The binder covered a mixed surface on the IPT/TIG domain-containing protein from Entamoeba: an exposed strand with hydrophobic and basic side chains, a helix bearing charges of both signs, and loops that presented tyrosines. The structures, and the effect of every edit on the interface, came from computation rather than experiment.

Target sequence: MNVPIKLEMIYSEIEEQKKLALHQITLIYNGYVLPKKGKCEEWNINDKSTIRMILPLVCTINKLSQTEGPCCGGTKIFINGRFPYSGRKYQVEFGTITTLATFKSHTELIVITPAHEQGVVNVRVCYEGGEESNPLLFTFVRFEGFNRKYARCATTPTFTLGDNIQYSIQ

Starting minibinder, 83 residues: PIRIIIRRIPADIIRIRRRRGARPPGGAEPPEPERFRLEPVDDEEVEPEVEELEYDPRTGRYRFVGRYRLPPRPLSELLLPPQ

Folding the sequences together gives this model.
């Protein structure tokens, strides 16, 4: 009387309201995974029942400590956001280049920017086995000065390649 | 109304364990469906995000009741029913 006739009705409403595919939805009742089809009464689901739904956690990022840095990389950036796992490695993507981050807390990561072409890129964070975060923008700018930034720093001499690319010959 | 509590947990750190032949509470003899439980692969600490919904079987709709975050806690606490 007070509950849906079929489990599919509950799943269908979740699909519609949360914009999820059926295979992405896991419902738990009394410690058991509910099947995608069937009668609620077979599971003793009533008007006062509590069903748990399992969804993946995704990282989010709110703010970068700096939104610009030199094309040569090496800029220490603090990322504020939500980083739900203390035991996982987090990676930060600067455009197409991925860099390993240091986990400081569930709300803060530290990363060193890579060398990258001049321009604006999306910065995204993911943990091992997880989906990518929302993007934030970061701008790689050409480092000013007489000496190109790469000419001074390496044990291997680096020839400046156009505007944005550091190339090491080995 | 049926309350739906959403817990966001990565599927790759959870094992689904089959249990066959278990009798449901109440002693009824339903068809023997496959029954599955979730178990953590590793009991790492996570910072959970919880959403609560209410499903009204009379209308066939659910509505958002609330969303909140909890302090970091072991994954096993999130998968098991409360004591």
């Amino acid at each position: 009387m007070n509950v849906p006739i079929k489990l599919e009705m509950i799943y269908s409403e979740i699909e519609e309201q949360k914009k999820l595919a059926l295979h992405q939805i896991t419902l738990i009742y009394n410690g058991y995974v509910l099947p995608k089809k069937g009668k609620c009464e077979e599971w003793n689901i009533n008007d006062k029942s509590t069903i748990r739904m399992i969804l993946p956690l995704v990282c989010t990022i709110n703010k970068l400590s700096q939104t610009e840095g030199p094309c040569c990389g090496g800029t220490k950036i603090f990322i504020n956001g939500r980083f739900p796992y203390s035991g996982r490695k987090y990676q930060v993507e600067f455009g197409t280049i991925t860099t390993l981050a240091t986990f400081k807390s569930h709300t803060e990561l530290i990363v060193i920017t890579p060398a990258h072409e001049q321009g604006v890129v999306n910065v995204r964070v993911c943990y091992e086995g997880g989906e990518e975060s929302n993007p934030l923008l970061f701008t790689f700018v050409r480092f000013e000065g007489f000496n190109r930034k790469y000419a001074r720093c390496a044990t291997t001499p680096t020839f400046t390649l156009g505007d944005n690319i550091q190339y090491s010959i080995q | 109304p049926i309350r739906i509590i959403i817990r966001r947990i990565p599927a790759d750190i959870i094992r689904i364990r089959r249990r066959r032949g278990a009798r449901p509470p109440g002693g009824a003899e339903p068809p023997e469906p496959e029954r599955f439980r979730l178990e953590p692969v590793d009991d790492e600490e996570v910072e959970p995000e919880v959403e609560e919904l209410e499903y009204d079987p009379r209308t066939g709709r659910y509505r958002f009741v609330g969303r909140y975050r909890l302090p970091p806690r072991p994954l096993s606490e999130l998968l098991l029913p409360p004591q």

The binder's first strand paired with the target strand through backbone hydrogen bonds to target S49, I51, M53 and L55. Each step edited the baseline, the best design up to that point.

With I13D, the predicted complex was about as tight as the baseline's. In this binder loop, isoleucine had rested against target Y85, whereas aspartate formed a salt bridge with target R88. One interaction apparently paid for the other, and the baseline stayed unchanged.

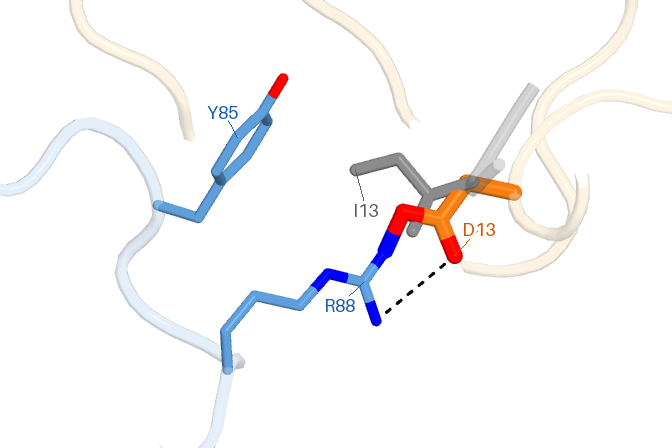
I13D is shown with target Y85 and R88, with the old side chain in gray, the new one in orange and target residues in blue. Throughout, dashed lines are the polar contacts of just the one model drawn; the text follows the consensus of the predictions, so the two can differ.

The prediction for R37Y placed it above the baseline. On the binder's third strand, arginine had touched target G31 and Y32 and hydrogen-bonded to the G31 backbone. Tyrosine kept only the packing against Y32, suggesting that an aromatic ring suited this neighbor better than a flexible, charged chain. R37Y was carried forward.

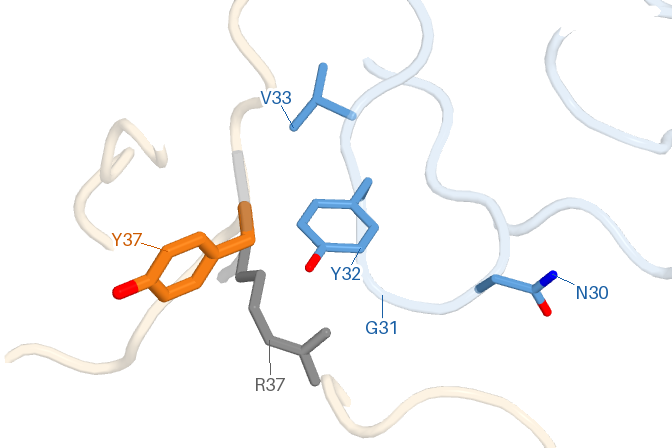
R37Y is shown beside target N30, G31, Y32 and V33.

For the R69P variant, modelled binding deteriorated. The fifth-strand arginine had packed against target R82 despite their shared charge, while proline made no lasting contact. Lost packing, or proline's poor fit in a strand, may have outweighed the relief from repulsion in this setting. The variant was set aside.

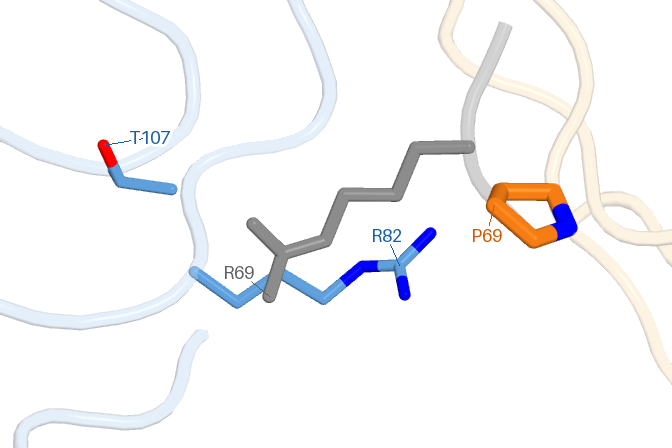
R69P is shown with target R82 and T107.

According to the prediction, I2K, I5M and L78A together made the binder far worse at holding the target. On the first strand, I2 had nestled against target V3, I45 and I51, and I5 against target T50. Binder L78, in the helix, had only grazed target R52. The variant could not be placed reliably, so no single edit could be blamed, and none was kept.

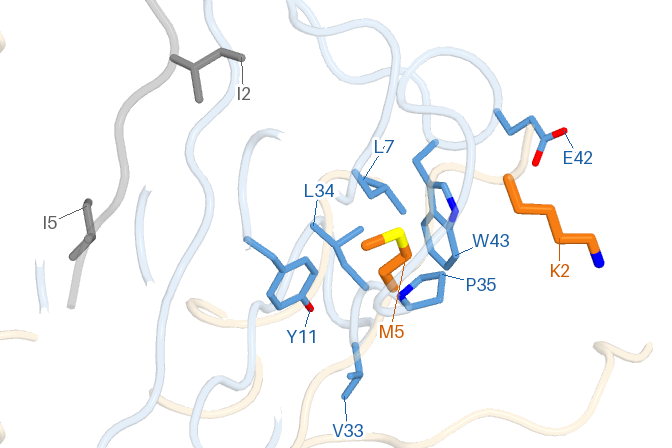
I2K and I5M are laid onto the earlier design's pose, with target L7, Y11, V33, L34, P35, E42 and W43.

The combination R8Y, Y37I and L79A was flagged for a large predicted loss of affinity. Binder R8 had lain against target L55 and L57, and binder Y37 against target Y32, while L79 in the binder's helix scarcely reached the target. No dependable arrangement emerged for the variant, leaving the cause unresolved. The baseline stood.

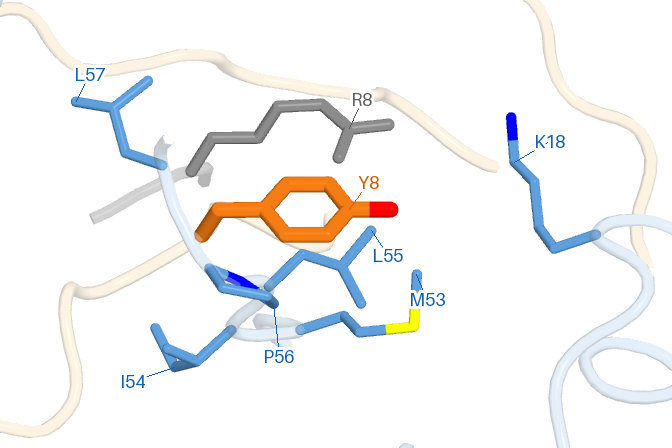
R8Y is laid onto the earlier design's pose, near target K18 and M53 through L57.

The complex bearing L38W was predicted to be looser than the baseline's. Leucine on the third strand had fitted against target I28 and V33. Tryptophan may have been too bulky for this hydrophobic patch, although the variant's placement was too uncertain to show it. Leucine stayed.

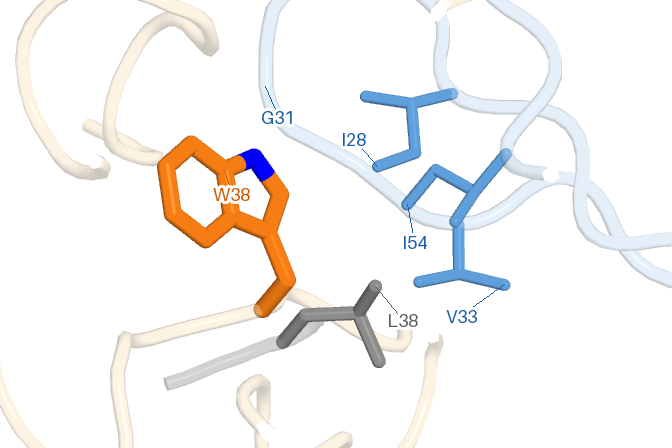
L38W is shown with target I28, G31, V33 and I54.

The calculation put R7Q far above the baseline. Arginine on the first strand had held a positive charge close to target R52. Neutral glutamine hydrogen-bonded to R52 instead and preserved the backbone pairing with target M53 and L55. Removing repulsion from the paired strands was the likely benefit, and R7Q joined the baseline.

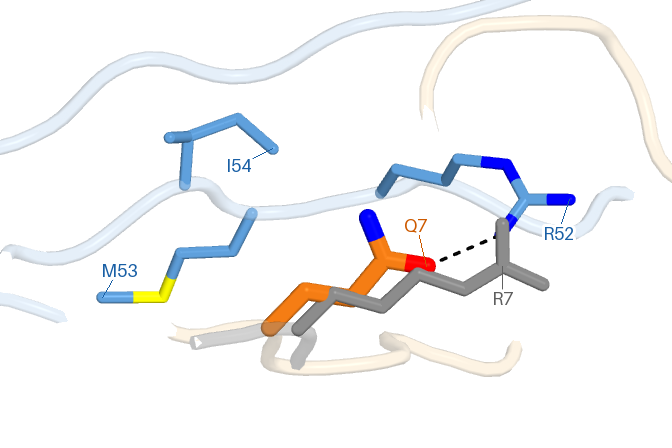
R7Q is shown beside target R52, M53 and I54.

For the variant combining G60N, Y62S and R69P, predicted binding improved. All three lay on the fifth strand. Asparagine reached target M9, where glycine had only brushed target E13. Serine stayed against E13, as tyrosine had, and added hydrogen bonding to it. Proline removed a positive charge near target R82, against which this baseline's arginine no longer packed. The credit could not be divided, and all three were carried forward, including the edit that had earlier been unfavorable alone.

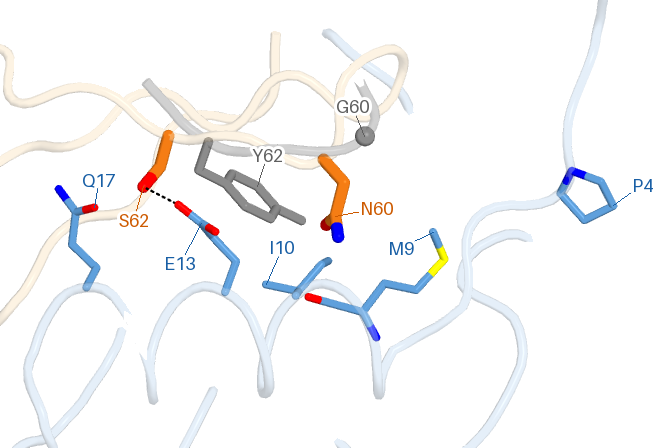
Y62S and G60N are shown with target P4, M9, I10, E13 and Q17.

In the prediction, N60D made the binder worse at holding the target. Aspartate retained asparagine's packing against target M9 but brought a negative charge close to target E13. Because the two side chains are similar in shape, repulsion was the simplest explanation. Asparagine remained.

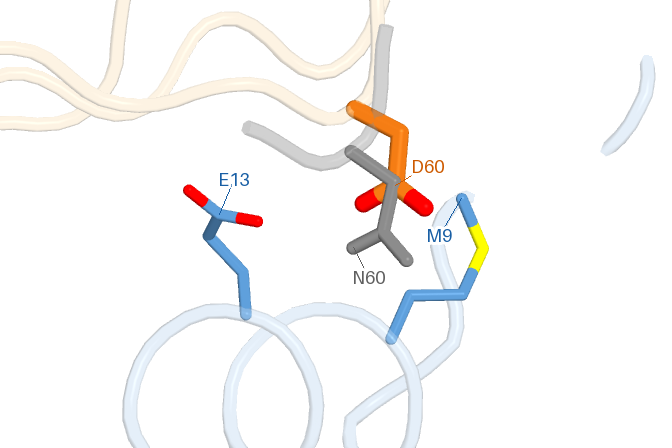
N60D is shown with target M9 and E13.

F36L was marked by a computed loss of affinity. On the third strand, both residues packed against target V33 and shared backbone hydrogen bonding with it. Contacts from binder E77 and P82 to target R52 disappeared elsewhere, but the local contacts did not explain the result. Phenylalanine was retained.

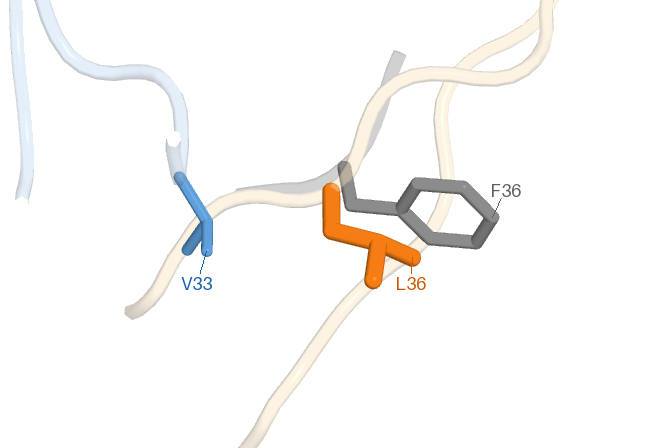
F36L is shown beside target V33.

With Q7R, E47L and S62L, the modelled complex was far looser than the baseline's. Arginine restored the like charge beside target R52. Leucine at loop position 47 packed against target R82, P84 and H106, while leucine at 62 exchanged hydrogen bonding to target E13 for broader packing along the target helix. The added hydrophobic contact apparently did not cover the losses, though this step could not separate them. All three edits were dropped.

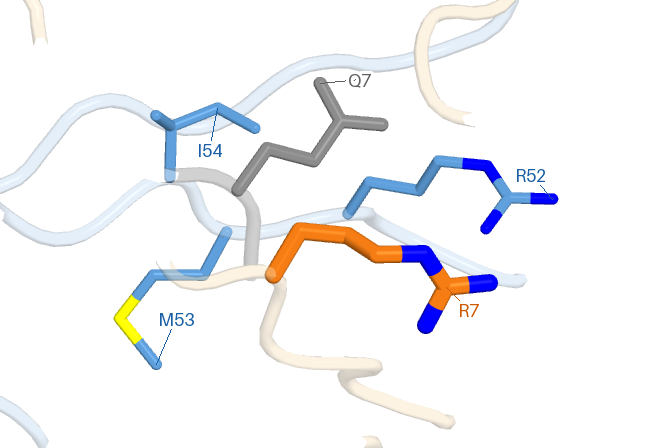
Q7R, one edit of this combination, is shown with target R52, M53 and I54.

The prediction for R3Q, P10F and L80S together fell far below the baseline. Glutamine kept the first strand's pairing and added a hydrogen bond to target T50. In the loops, phenylalanine lost proline's contacts with target Y85 and Y127, and serine lost leucine's backbone hydrogen bond to target R52. The whole binder shifted, perhaps to accommodate the larger ring, but no edit was isolated and none was adopted.

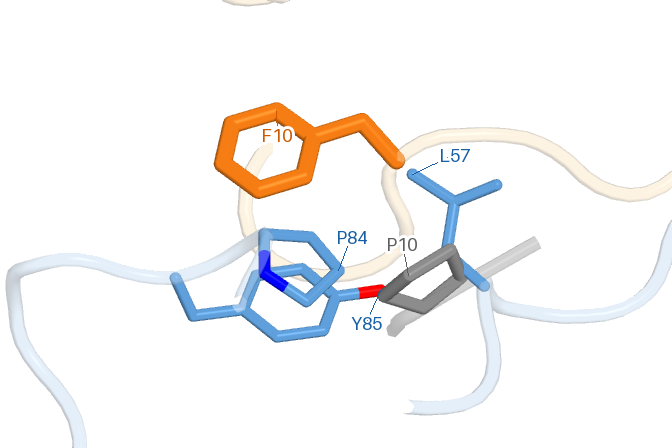
P10F is shown with target L57, P84 and Y85, with the old binder laid onto the new pose.

For the E51F variant, predicted binding deteriorated sharply. Glutamate on the fourth strand had formed a salt bridge with target K18, whereas phenylalanine found no stable partner. The size of the loss suggested that this charge pair helped anchor the binder to the target helix. Glutamate stayed.

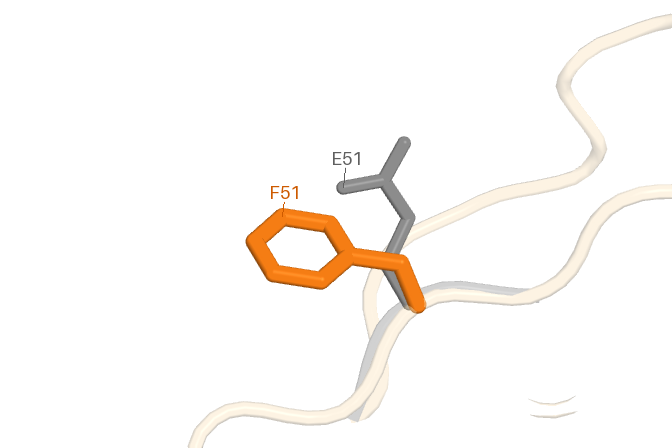
E51F is shown with the old binder laid onto the new pose and no target residue near enough to draw.

According to the calculation, Q7R alone made the binder far worse at holding the target. Backbone pairing survived, but the hydrogen bond to target R52 and the packing against target I54 were lost, and like charges again sat together. This reversal supported the inference that a positive charge was unwelcome here. Glutamine was kept.

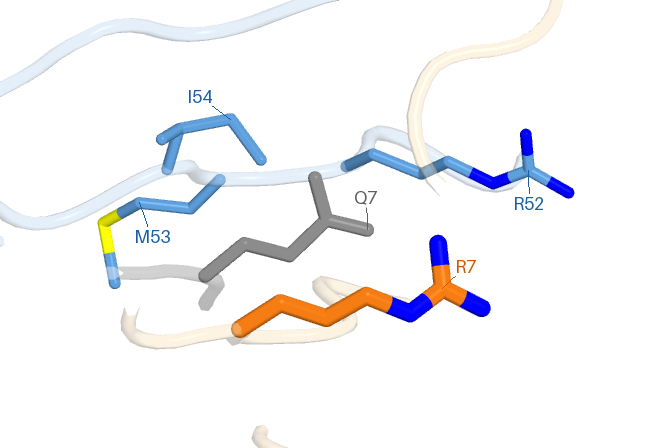
Q7R is shown beside target R52, M53 and I54.

I6E, Q7F and E47T together were flagged as leaving predicted affinity about the same. Glutamate retained isoleucine's packing against target M53 and L55 and added a salt bridge to target K18. Phenylalanine lay against target R52 in place of glutamine's hydrogen bond, and threonine added a hydrogen bond to target S86. Position 7 might therefore accept other uncharged residues, although the accompanying edits could have masked a cost. The baseline did not change.

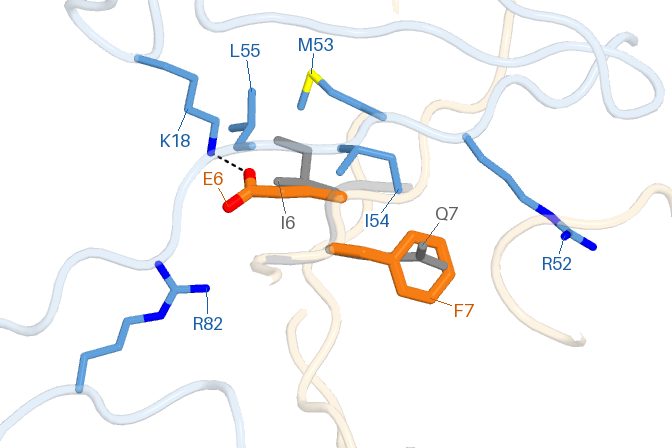
Q7F and I6E are shown with target K18, R52 through L55, and R82.

The complex bearing P1V was expected to be looser than the baseline's. Proline at the binder's N-terminus had made only glancing contact with target D47, K48 and S49. Valine gained a backbone hydrogen bond to D47, so the local contacts offered no reason for the decline. Proline remained.

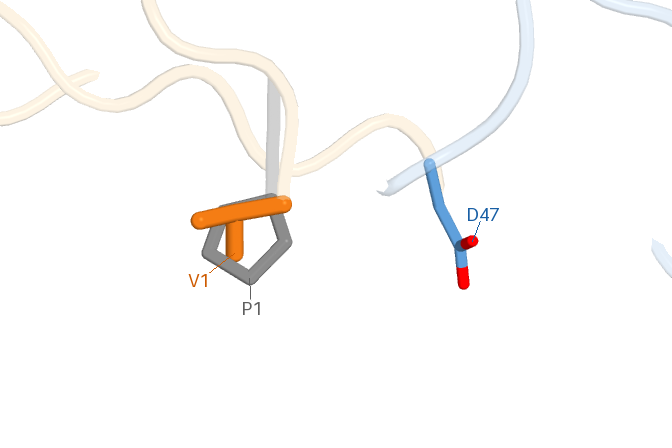
P1V is shown beside target D47.

The calculation placed P10Y far below the baseline. The loop proline had fitted against target L57, Y85 and Y127. Tyrosine touched target L57 and P84 instead, and the binder shifted, bringing its R73 near target R52. The resemblance to the variant containing P10F suggested that a large aromatic ring could not take proline's seat. The edit was discarded.

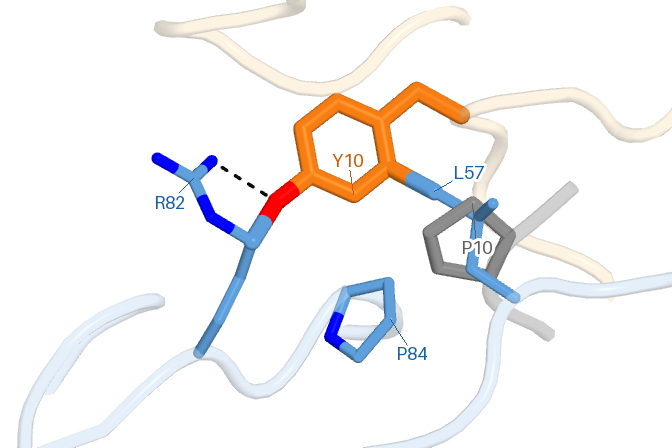
P10Y is shown with target L57, R82 and P84, with the old binder laid onto the new pose.

For the S62D variant, modelled binding deteriorated greatly. Aspartate kept the backbone hydrogen bond to target E13, but replaced serine's other hydrogen bond to that glutamate with a like charge. As with N60D, an acid on this part of the fifth strand was probably repelled. Serine stayed.

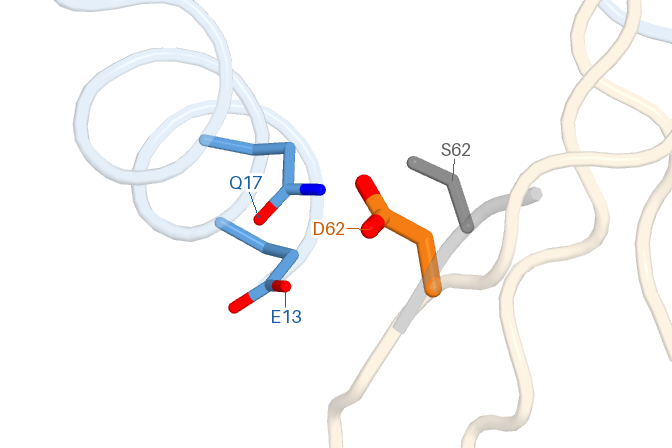
S62D is shown with target E13 and Q17.

The best design overall carried R7Q, R37Y, G60N, Y62S and R69P. Its predicted binding ranked far above that of the start, and its interface was modelled with confidence.

Final sequence: PIRIIIQRIPADIIRIRRRRGARPPGGAEPPEPERFYLEPVDDEEVEPEVEELEYDPRTNRSRFVGRYPLPPRPLSELLLPPQ

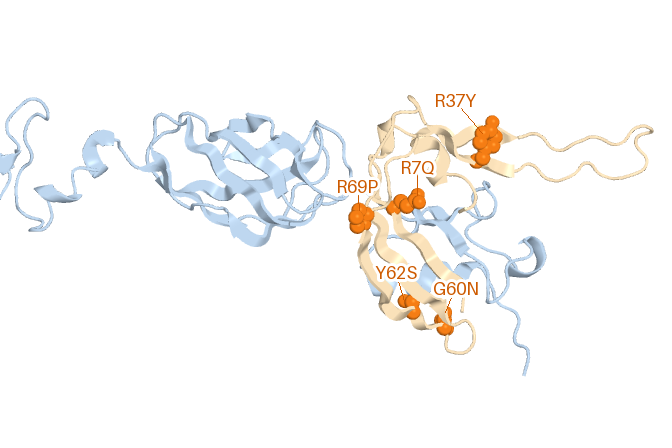
The final complex is shown with the target in pale blue, the binder in pale orange and the side chains that differ from the start as orange spheres.

For this target, the predictions favored a binder whose first strand paired with target S49 through L55, with isoleucines at binder positions 2, 4, 6 and 9 covering the hydrophobic side chains there. Position 7 called for an uncharged residue beside target R52, with glutamine the best supported. Around this core, they favored tyrosine at 37 against target Y32, phenylalanine at 36 and leucine at 38 against target V33, and a compact proline at 10 against target L57, Y85 and Y127.

Along the target helix, the preferred pattern was glutamate at binder position 51 for target K18, with neutral polar residues at 60 and 62 near target E13. The predictions disfavored a positive charge at binder position 7, an acid at 60 or 62, a bulky aromatic ring at 10 or 38, and loss of the salt bridge from 51.